Substitutions in a minibinder against a Peronospora matthiolae gag domain protein

A tyrosine, set in a loop beside a proline, marks one end of a mostly helical site on the target, a retrotransposon gag domain-containing protein from Peronospora matthiolae. All structures and binding effects described here are computed from models, and none is measured.

Target sequence, possibly one domain of the protein: MHSRRPETLKIDISKYRGVEEDSLLRWFVELDDAMRARRIDDGNMQVAFAQSNLAGRAKTWALRLKLHDPYAFGSLEVFKSRLRQTFQPPRAEFRARTELLKLKQGKRDVHA

Starting binder, 73 residues: MDAEMQIFYNWVMDFEDDGELAELLKEALENYEKKKKSGSELSSYEERMYKVLKEAFAEIKKRLAENGGSENQ

The predicted pose of the binder on its target:
């Protein structure tokens, strides 16, 4: 039985770059699935694995934060919360959903 | 270096812009130095992190010197 824990042994996930094309919520699902498949159960190792799968703008942001505050990501939940706050502004998403609801007031279900 | 710190070091050094990384590391090291000067003691974890950052900074400075067009070699 191999006791080493290589992060790339079984399933590679897409890197999260912090660009519009990258879905943060989908990436969280991929991240959770990858950690489960690799049996990464330790909270600190989960955060380390998550950090290693950032790229581009997201990596620069995370690196700057962690270099200045080694406790910046105290749990996976804090890590995810900070990413949502920085890269998925709720006002833009809320506005789009609100516009769709206004269109449905006439009971027209065009597509979504 | 323990496994956690090795993962962190590799993550830090896997950065595309050496100049920007050097600036980020310099700022972080200055923050650690400020904490020590103000009389705050670093935890064991913070001391290990500080040591890793110093190693990373030394390495990136060496890379920048080699890429900066040194005429000596």
């Amino acid at each position: 039985m191999h006791s080493r824990r290589p992060e790339t042994l079984k399933i590679d996930i897409s890197k999260y770059r912090g660009v519009e094309e990258d879905s943060l919520l989908r990436w969280f699902v991929e991240l959770d699935d990858a950690m489960r498949a690799r049996r990464i159960d330790d909270g600190n190792m989960q955060v380390a694995f998550a950090q290693s799968n950032l790229a581009g703008r997201a990596k620069t942001w995370a690196l700057r934060l962690k270099l200045h505050d080694p406790y910046a990501f105290g749990s996976l939940e804090v890590f995810k919360s900070r990413l949502r706050q920085t890269f998925q502004p709720p006002r833009a998403e809320f506005r789009a959903r609100t516009e769709l609801l206004k269109l449905k007031q006439g009971k027209r279900d065009v597509h979504a | 270096m323990d496994a956690e710190m090795q993962i962190f070091y590799n993550w830090v050094m896997d950065f595309e812009d050496d100049g920007e990384l050097a600036e980020l590391l310099k700022e972080a090291l200055e923050n650690y130095e400020k904490k020590k000067k103000s009389g705050s003691e670093l935890s064991s974890y913070e001391e290990r992190m500080y040591k890793v950052l110093k190693e990373a900074f030394a390495e990136i400075k060496k890379r920048l010197a080699e890429n900066g067009g040194s005429e000596n070699q």

The binder meets the site with three helices and their loops. Each step makes substitutions in the parent sequence, meaning the best binder so far, and is compared with it. Residues belong to the binder unless marked as the target's.

The first step examines E27Q, in helix 2, where the glutamate forms a salt bridge with target R64. Predicted binding is unaffected, and the parent stays. Q27 finds no lasting partner, while Y45 gains a hydrogen bond to target K66. The salt bridge appears dispensable, as solvent-exposed ion pairs often are.

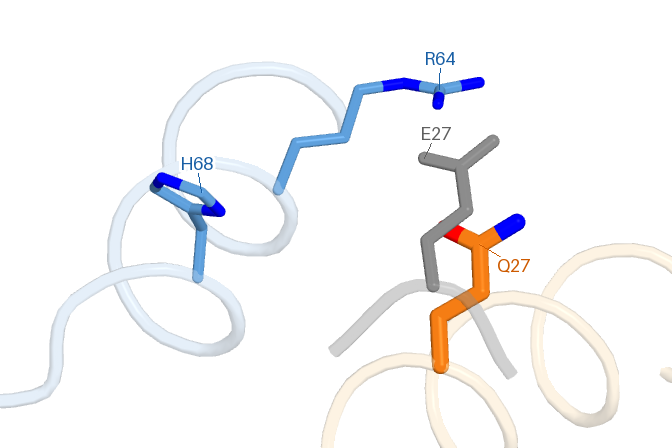
E27Q near target R64 and H68, with the old side chain gray, the new one orange and target residues blue. Only one of the repeated predictions is pictured each time, with dashes for its possible hydrogen bonds; the text goes by what most predictions agree on, which may be fewer bonds.

When E27T/A28L is introduced, replacing that glutamate and an alanine resting against target L67, modelled binding is essentially unchanged. The pair is not kept. Both new residues contact target L67, and W11 and N31 gain hydrogen bonds to the target backbone, but M49 and L53 lose their hold on target P70 and L67. The gains and losses may cancel.

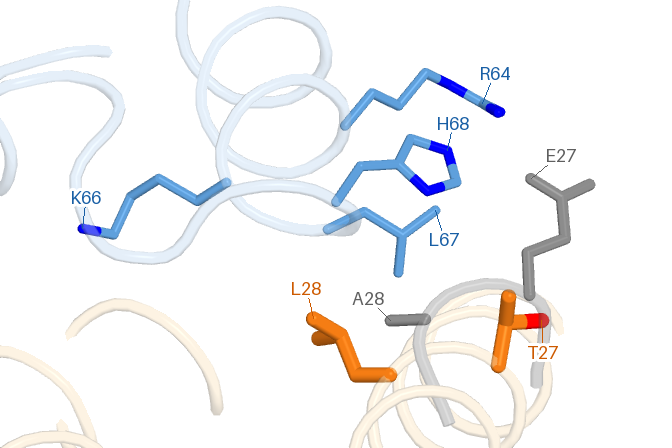
E27T/A28L beside target R64, K66, L67 and H68.

L25F/L53K replaces leucines in helices 2 and 3 that both lie against target L67. Its predicted affinity trails the parent's, and it is dropped. Both new side chains still touch that leucine, and K53 hydrogen-bonds to its backbone, while D14 loses its backbone hydrogen bond to target K59. Extra bulk or a charge may suit this nonpolar cluster poorly, but the two effects cannot be separated.

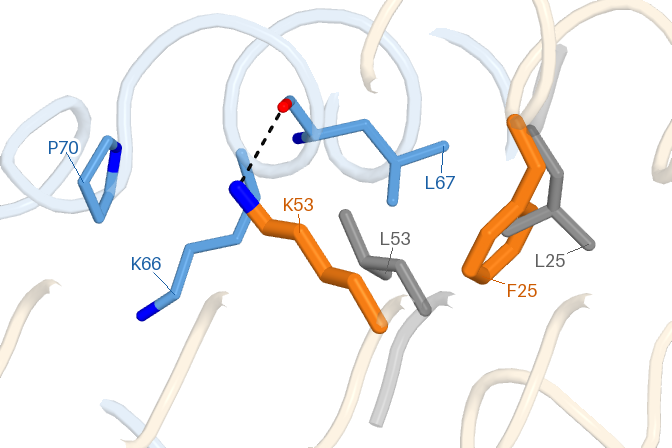
L25F/L53K with target K66, L67 and P70.

For E4A, in helix 1, where the glutamate only grazes target N44, the computed effect is neutral and the parent stands. Alanine just brushes target M45, so one marginal contact replaces another.

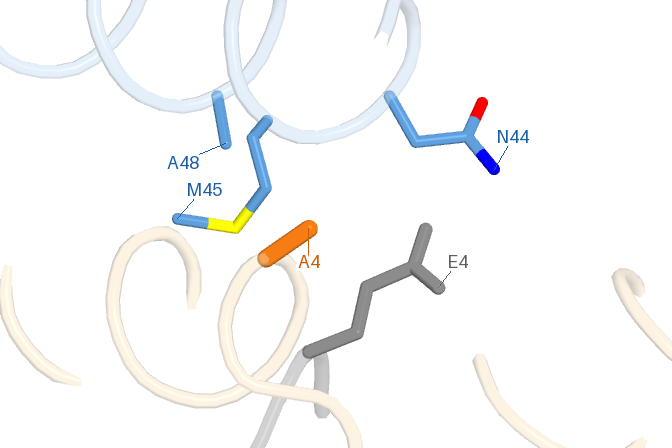
E4A near target N44, M45 and A48.

The next step, F8K/E27D, changes a phenylalanine lying against target K66 and shortens the glutamate paired with target R64. It is predicted to reduce binding sharply and is discarded. K8 puts a positive charge near target K66, and D27 only skims target H68. Since earlier steps tolerate loss of the salt bridge, trading an aromatic contact for repulsion is the likelier cause, although F8K is not tested alone.

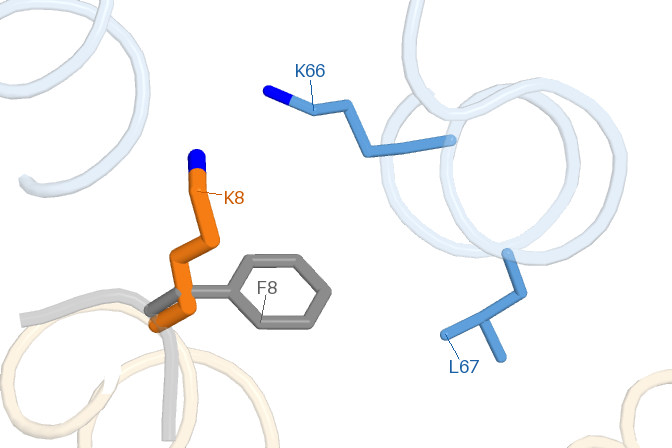
F8K beside target K66 and L67.

Here W11H is examined. The tryptophan, in helix 1, contacts target Q51, K59, A62 and L63, hydrogen-bonding to the backbone of target Q51 and, through its own backbone, to target K59. Predicted binding is greatly enhanced, and the variant becomes the parent sequence. Histidine keeps these hydrogen bonds and adds one to the backbone of target S52. F8 now also reaches target Q51, L63 and L67, though M49 loosens from target P70. The smaller, more polar ring probably suits the backbone groups here and leaves room for F8 to settle.

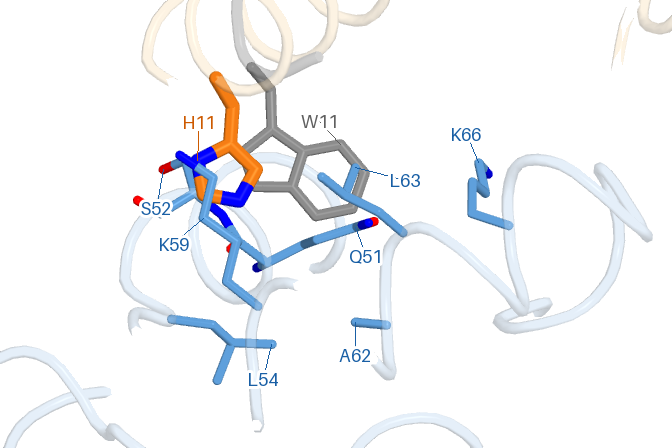
W11H among target Q51, S52, L54, K59, A62, L63 and K66.

When M13L is introduced at a helix 1 position with no stable target contact, modelled binding stays about the same, and the parent is retained. Leucine likewise finds no partner on the target.

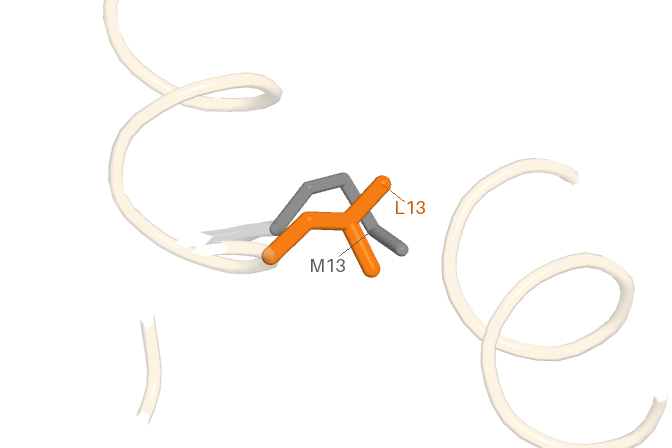
M13L, with no target residue near enough to be drawn.

E41G/M49F alters a loop glutamate that makes no lasting contact and a helix 3 methionine that grazes target K66 and P70. Its predicted affinity roughly equals the parent's, so it is not adopted. G41 stays free, F49 lies against target K66, L67 and P70, and Y32 gains contacts with target P70 and the backbone of target L67. The added contacts bring no evident benefit.

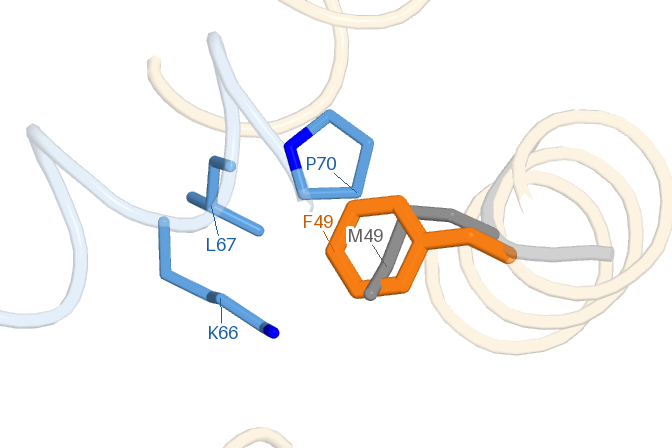
M49F beside target K66, L67 and P70.

For L25A, which trims a leucine resting on target L67, the computed effect is strongly unfavorable, and leucine is kept. Alanine scarcely reaches target L67, and F8 loses contact with target Q51. This single substitution suggests that position 25 needs enough nonpolar bulk to cover the target leucine and perhaps to keep helix 1 seated.

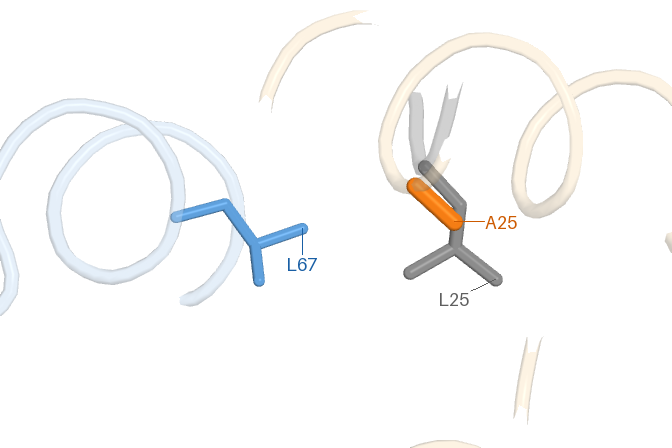
L25A opposite target L67.

The next step takes M49F alone, again replacing the light contact with target K66 and P70. It is predicted to do little to binding, and the parent stays. The ring meets target K66, L67 and P70, and Y32 touches target P70, so E41G is unlikely to have masked a gain earlier.

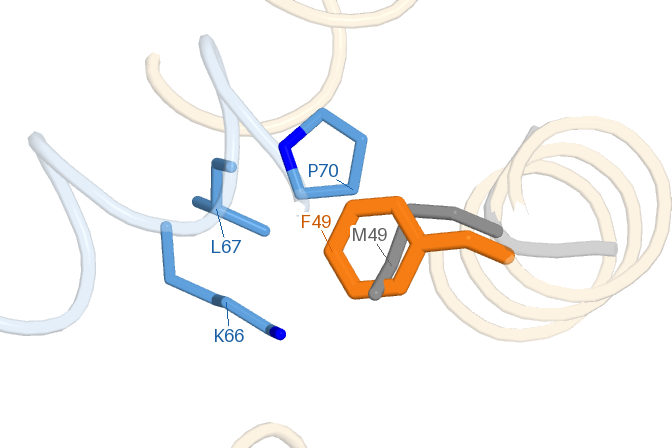
M49F with target K66, L67 and P70.

Here A58P/I60V is examined, at helix 3 positions without sustained target contact. Predicted binding is diminished, and the pair is dropped. Neither new residue engages the target, so contacts do not explain the loss. Proline may disrupt the helix, or the smaller valine may loosen the binder's own packing.

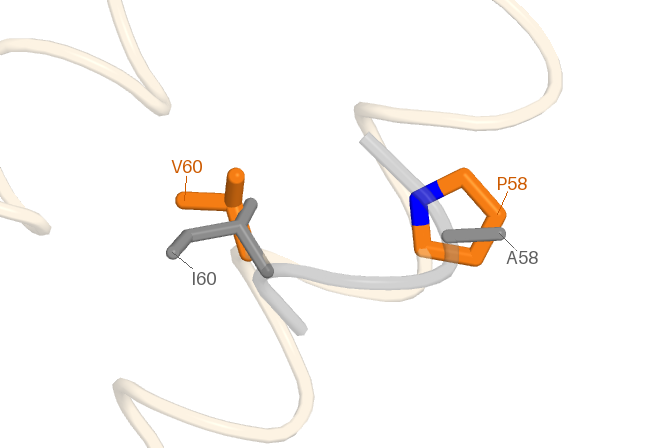
A58P/I60V, with no target residue close enough to be shown.

H11W/L24M replaces the histidine bonded to target Q51, S52 and K59, along with a helix 2 leucine lying against target R64. When it is introduced, modelled binding is weakened, and the parent stands. M24 touches target L63 and R64, and D14 gains a salt bridge to target K59. Tryptophan, however, lacks the hydrogen bond to target S52, F8 leaves target Q51 and L63, and I7 leaves target M45. This largely undoes the changes seen with W11H, pointing to the larger ring as the cause.

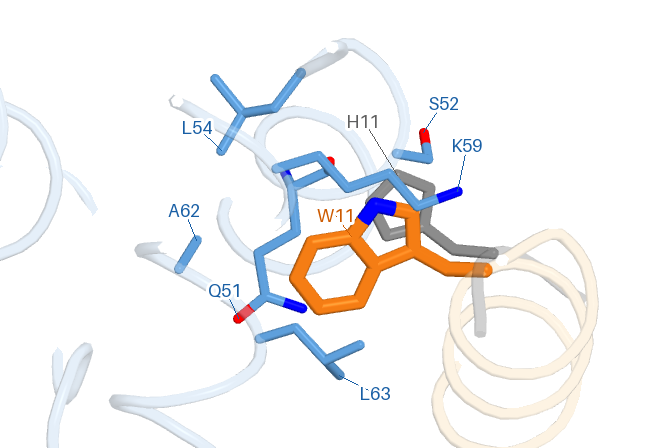
H11W among target Q51, S52, L54, K59, A62 and L63.

V12A/L24M pairs the same substitution beside target R64 with removal of a helix 1 valine that grazes target L63. Its predicted affinity exceeds the parent's, and it becomes the new parent sequence. A12 still only brushes target L63, and M24 lies against target R64 as leucine did, so the contacts offer no explanation. A smaller, helix-favoring alanine or a more flexible methionine may ease the fit, but neither can be credited alone.

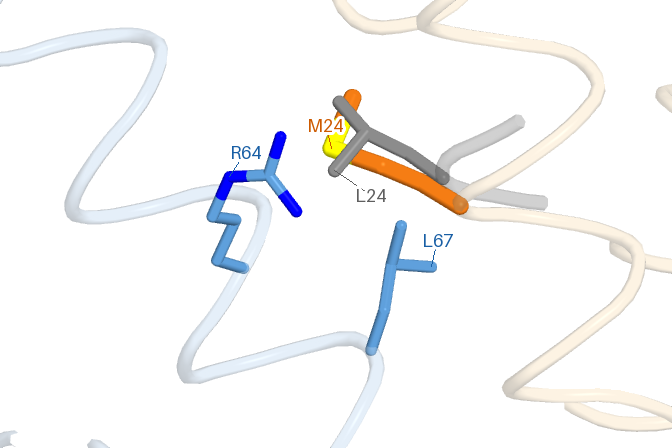
L24M next to target R64 and L67.

For Y32L/A58P, which replaces a helix 2 tyrosine skimming target P70 and an alanine clear of the interface, the computed effect is strongly unfavorable. The pair is discarded. Neither new residue holds the target, and the binder shifts position. A3 and I7 leave target M45 and F8 leaves target Q51, while new contacts form, including a salt bridge from E4 to target K66. A58P is common to this loss and an earlier one, which suggests helix disruption, though Y32L may contribute.

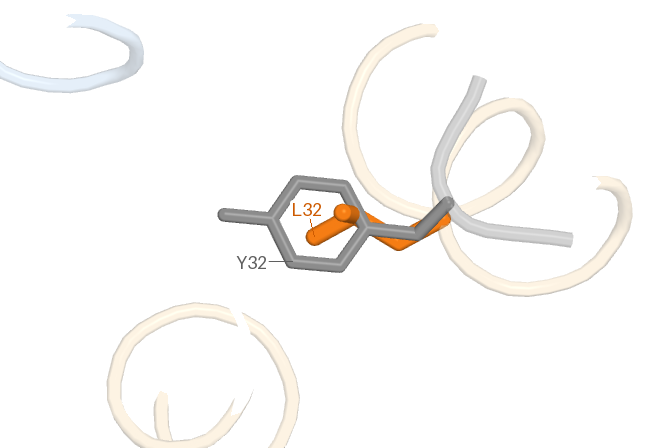
Y32L, with the old binder laid onto the new pose and no target residue near enough to be drawn.

M49F is next applied to the updated parent, whose methionine only brushes target K66. It is predicted to leave binding much as it is, and is not kept. Phenylalanine again meets target K66, L67 and P70, suggesting that this spot accepts a ring without rewarding it.

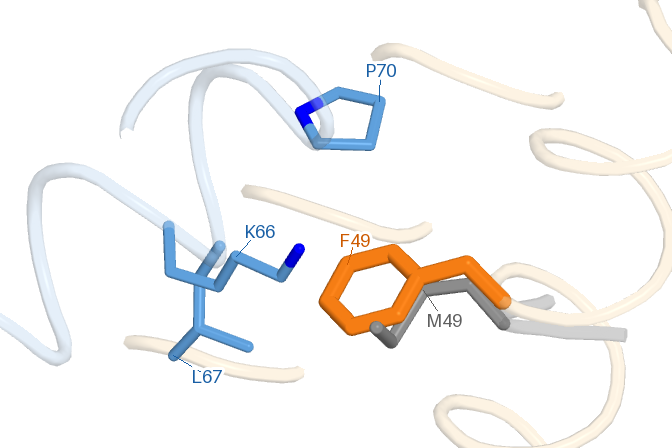
M49F near target K66, L67 and P70.

Here D14E is examined, at a helix 1 aspartate whose backbone hydrogen-bonds to target K59. Predicted binding is unaffected, and aspartate stays. E14 keeps the charge but makes only slight contact with that lysine, so the bond seems to contribute little.

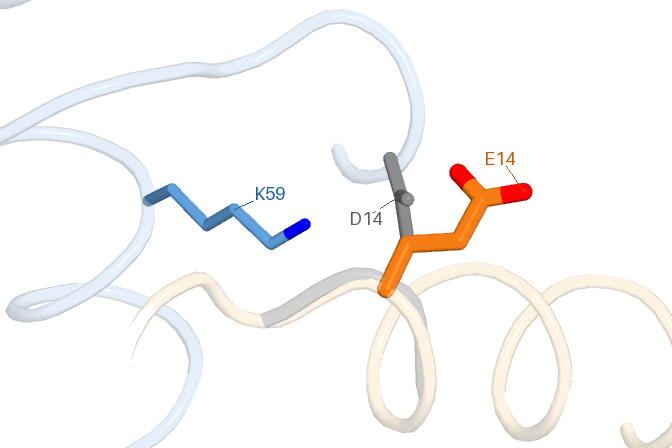
D14E beside target K59.

When G39A is introduced at a loop glycine with no lasting target contact, modelled binding is essentially unchanged, as is the parent. Alanine also stays clear, and the loop apparently tolerates its methyl group.

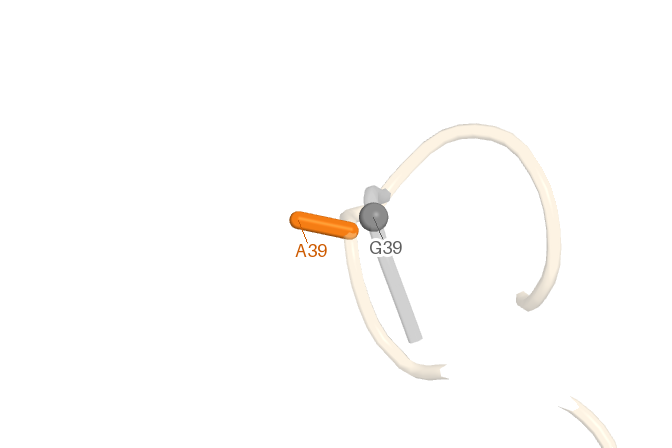
G39A, with no target residue within drawing range.

E4Y/Y32F changes the glutamate that now lies against target N44 and the tyrosine that grazes target P70. Its predicted affinity trails the parent's, and it is dropped. Y4 contacts target N44 and A48 and hydrogen-bonds to target K66, while F32 rests on target P70. However, I7 loses target M45, F8 loses target Q51, and H11 loses its bond to target S52. The bulky Y4 may displace helix 1, although Y32F could share responsibility.

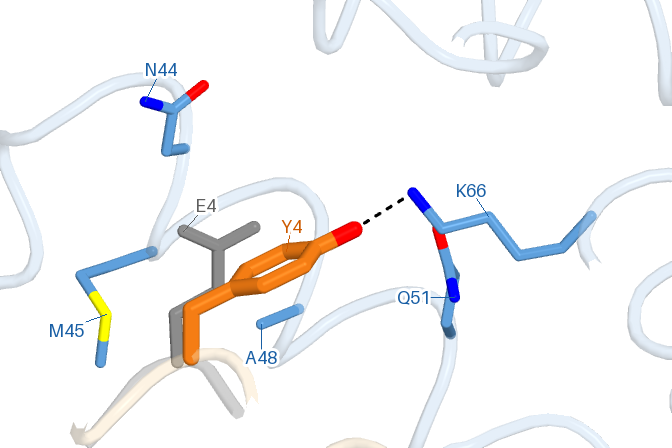
E4Y among target N44, M45, A48, Q51 and K66.

The best design carries W11H/V12A/L24M. It is predicted to bind far better than the starting binder, and its interface is modelled with confidence.

Final sequence: MDAEMQIFYNHAMDFEDDGELAEMLKEALENYEKKKKSGSELSSYEERMYKVLKEAFAEIKKRLAENGGSENQ

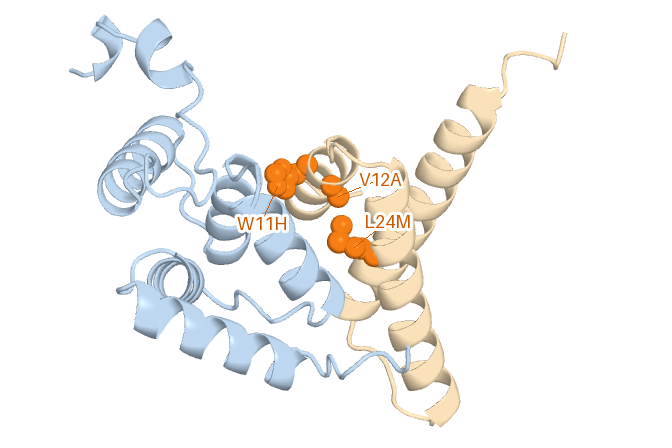
The whole final complex, with the target pale blue, the binder pale orange and side chains that differ from the start as orange spheres.

Against this target, the predictions favor a closely seated helix 1. Position 11 does better with histidine than tryptophan, hydrogen-bonding to the backbone of target Q51 and S52. An aromatic F8 spans target Q51, L63, K66 and L67, flanked by I7 against target M45 and A48 and by F15 against target K59, T60 and L63. Target L67 calls for nonpolar cover, with leucine at position 25 supported by A28 and L53. Alanine at 12 and methionine at 24 are favored as a pair. E20 pairs with target R64, and S43, Y45 and E46 meet the loop around target Y71, though these residues are not varied.

The predictions argue against shrinking L25 and, less certainly because these substitutions come in pairs, against lysine at 8 or 53, larger rings at 4 or 25, and proline within helix 3. The salt bridge from position 27 and extra bulk at 49 appear optional, and added contacts are not favored when they come at the expense of those made by I7, F8 and H11.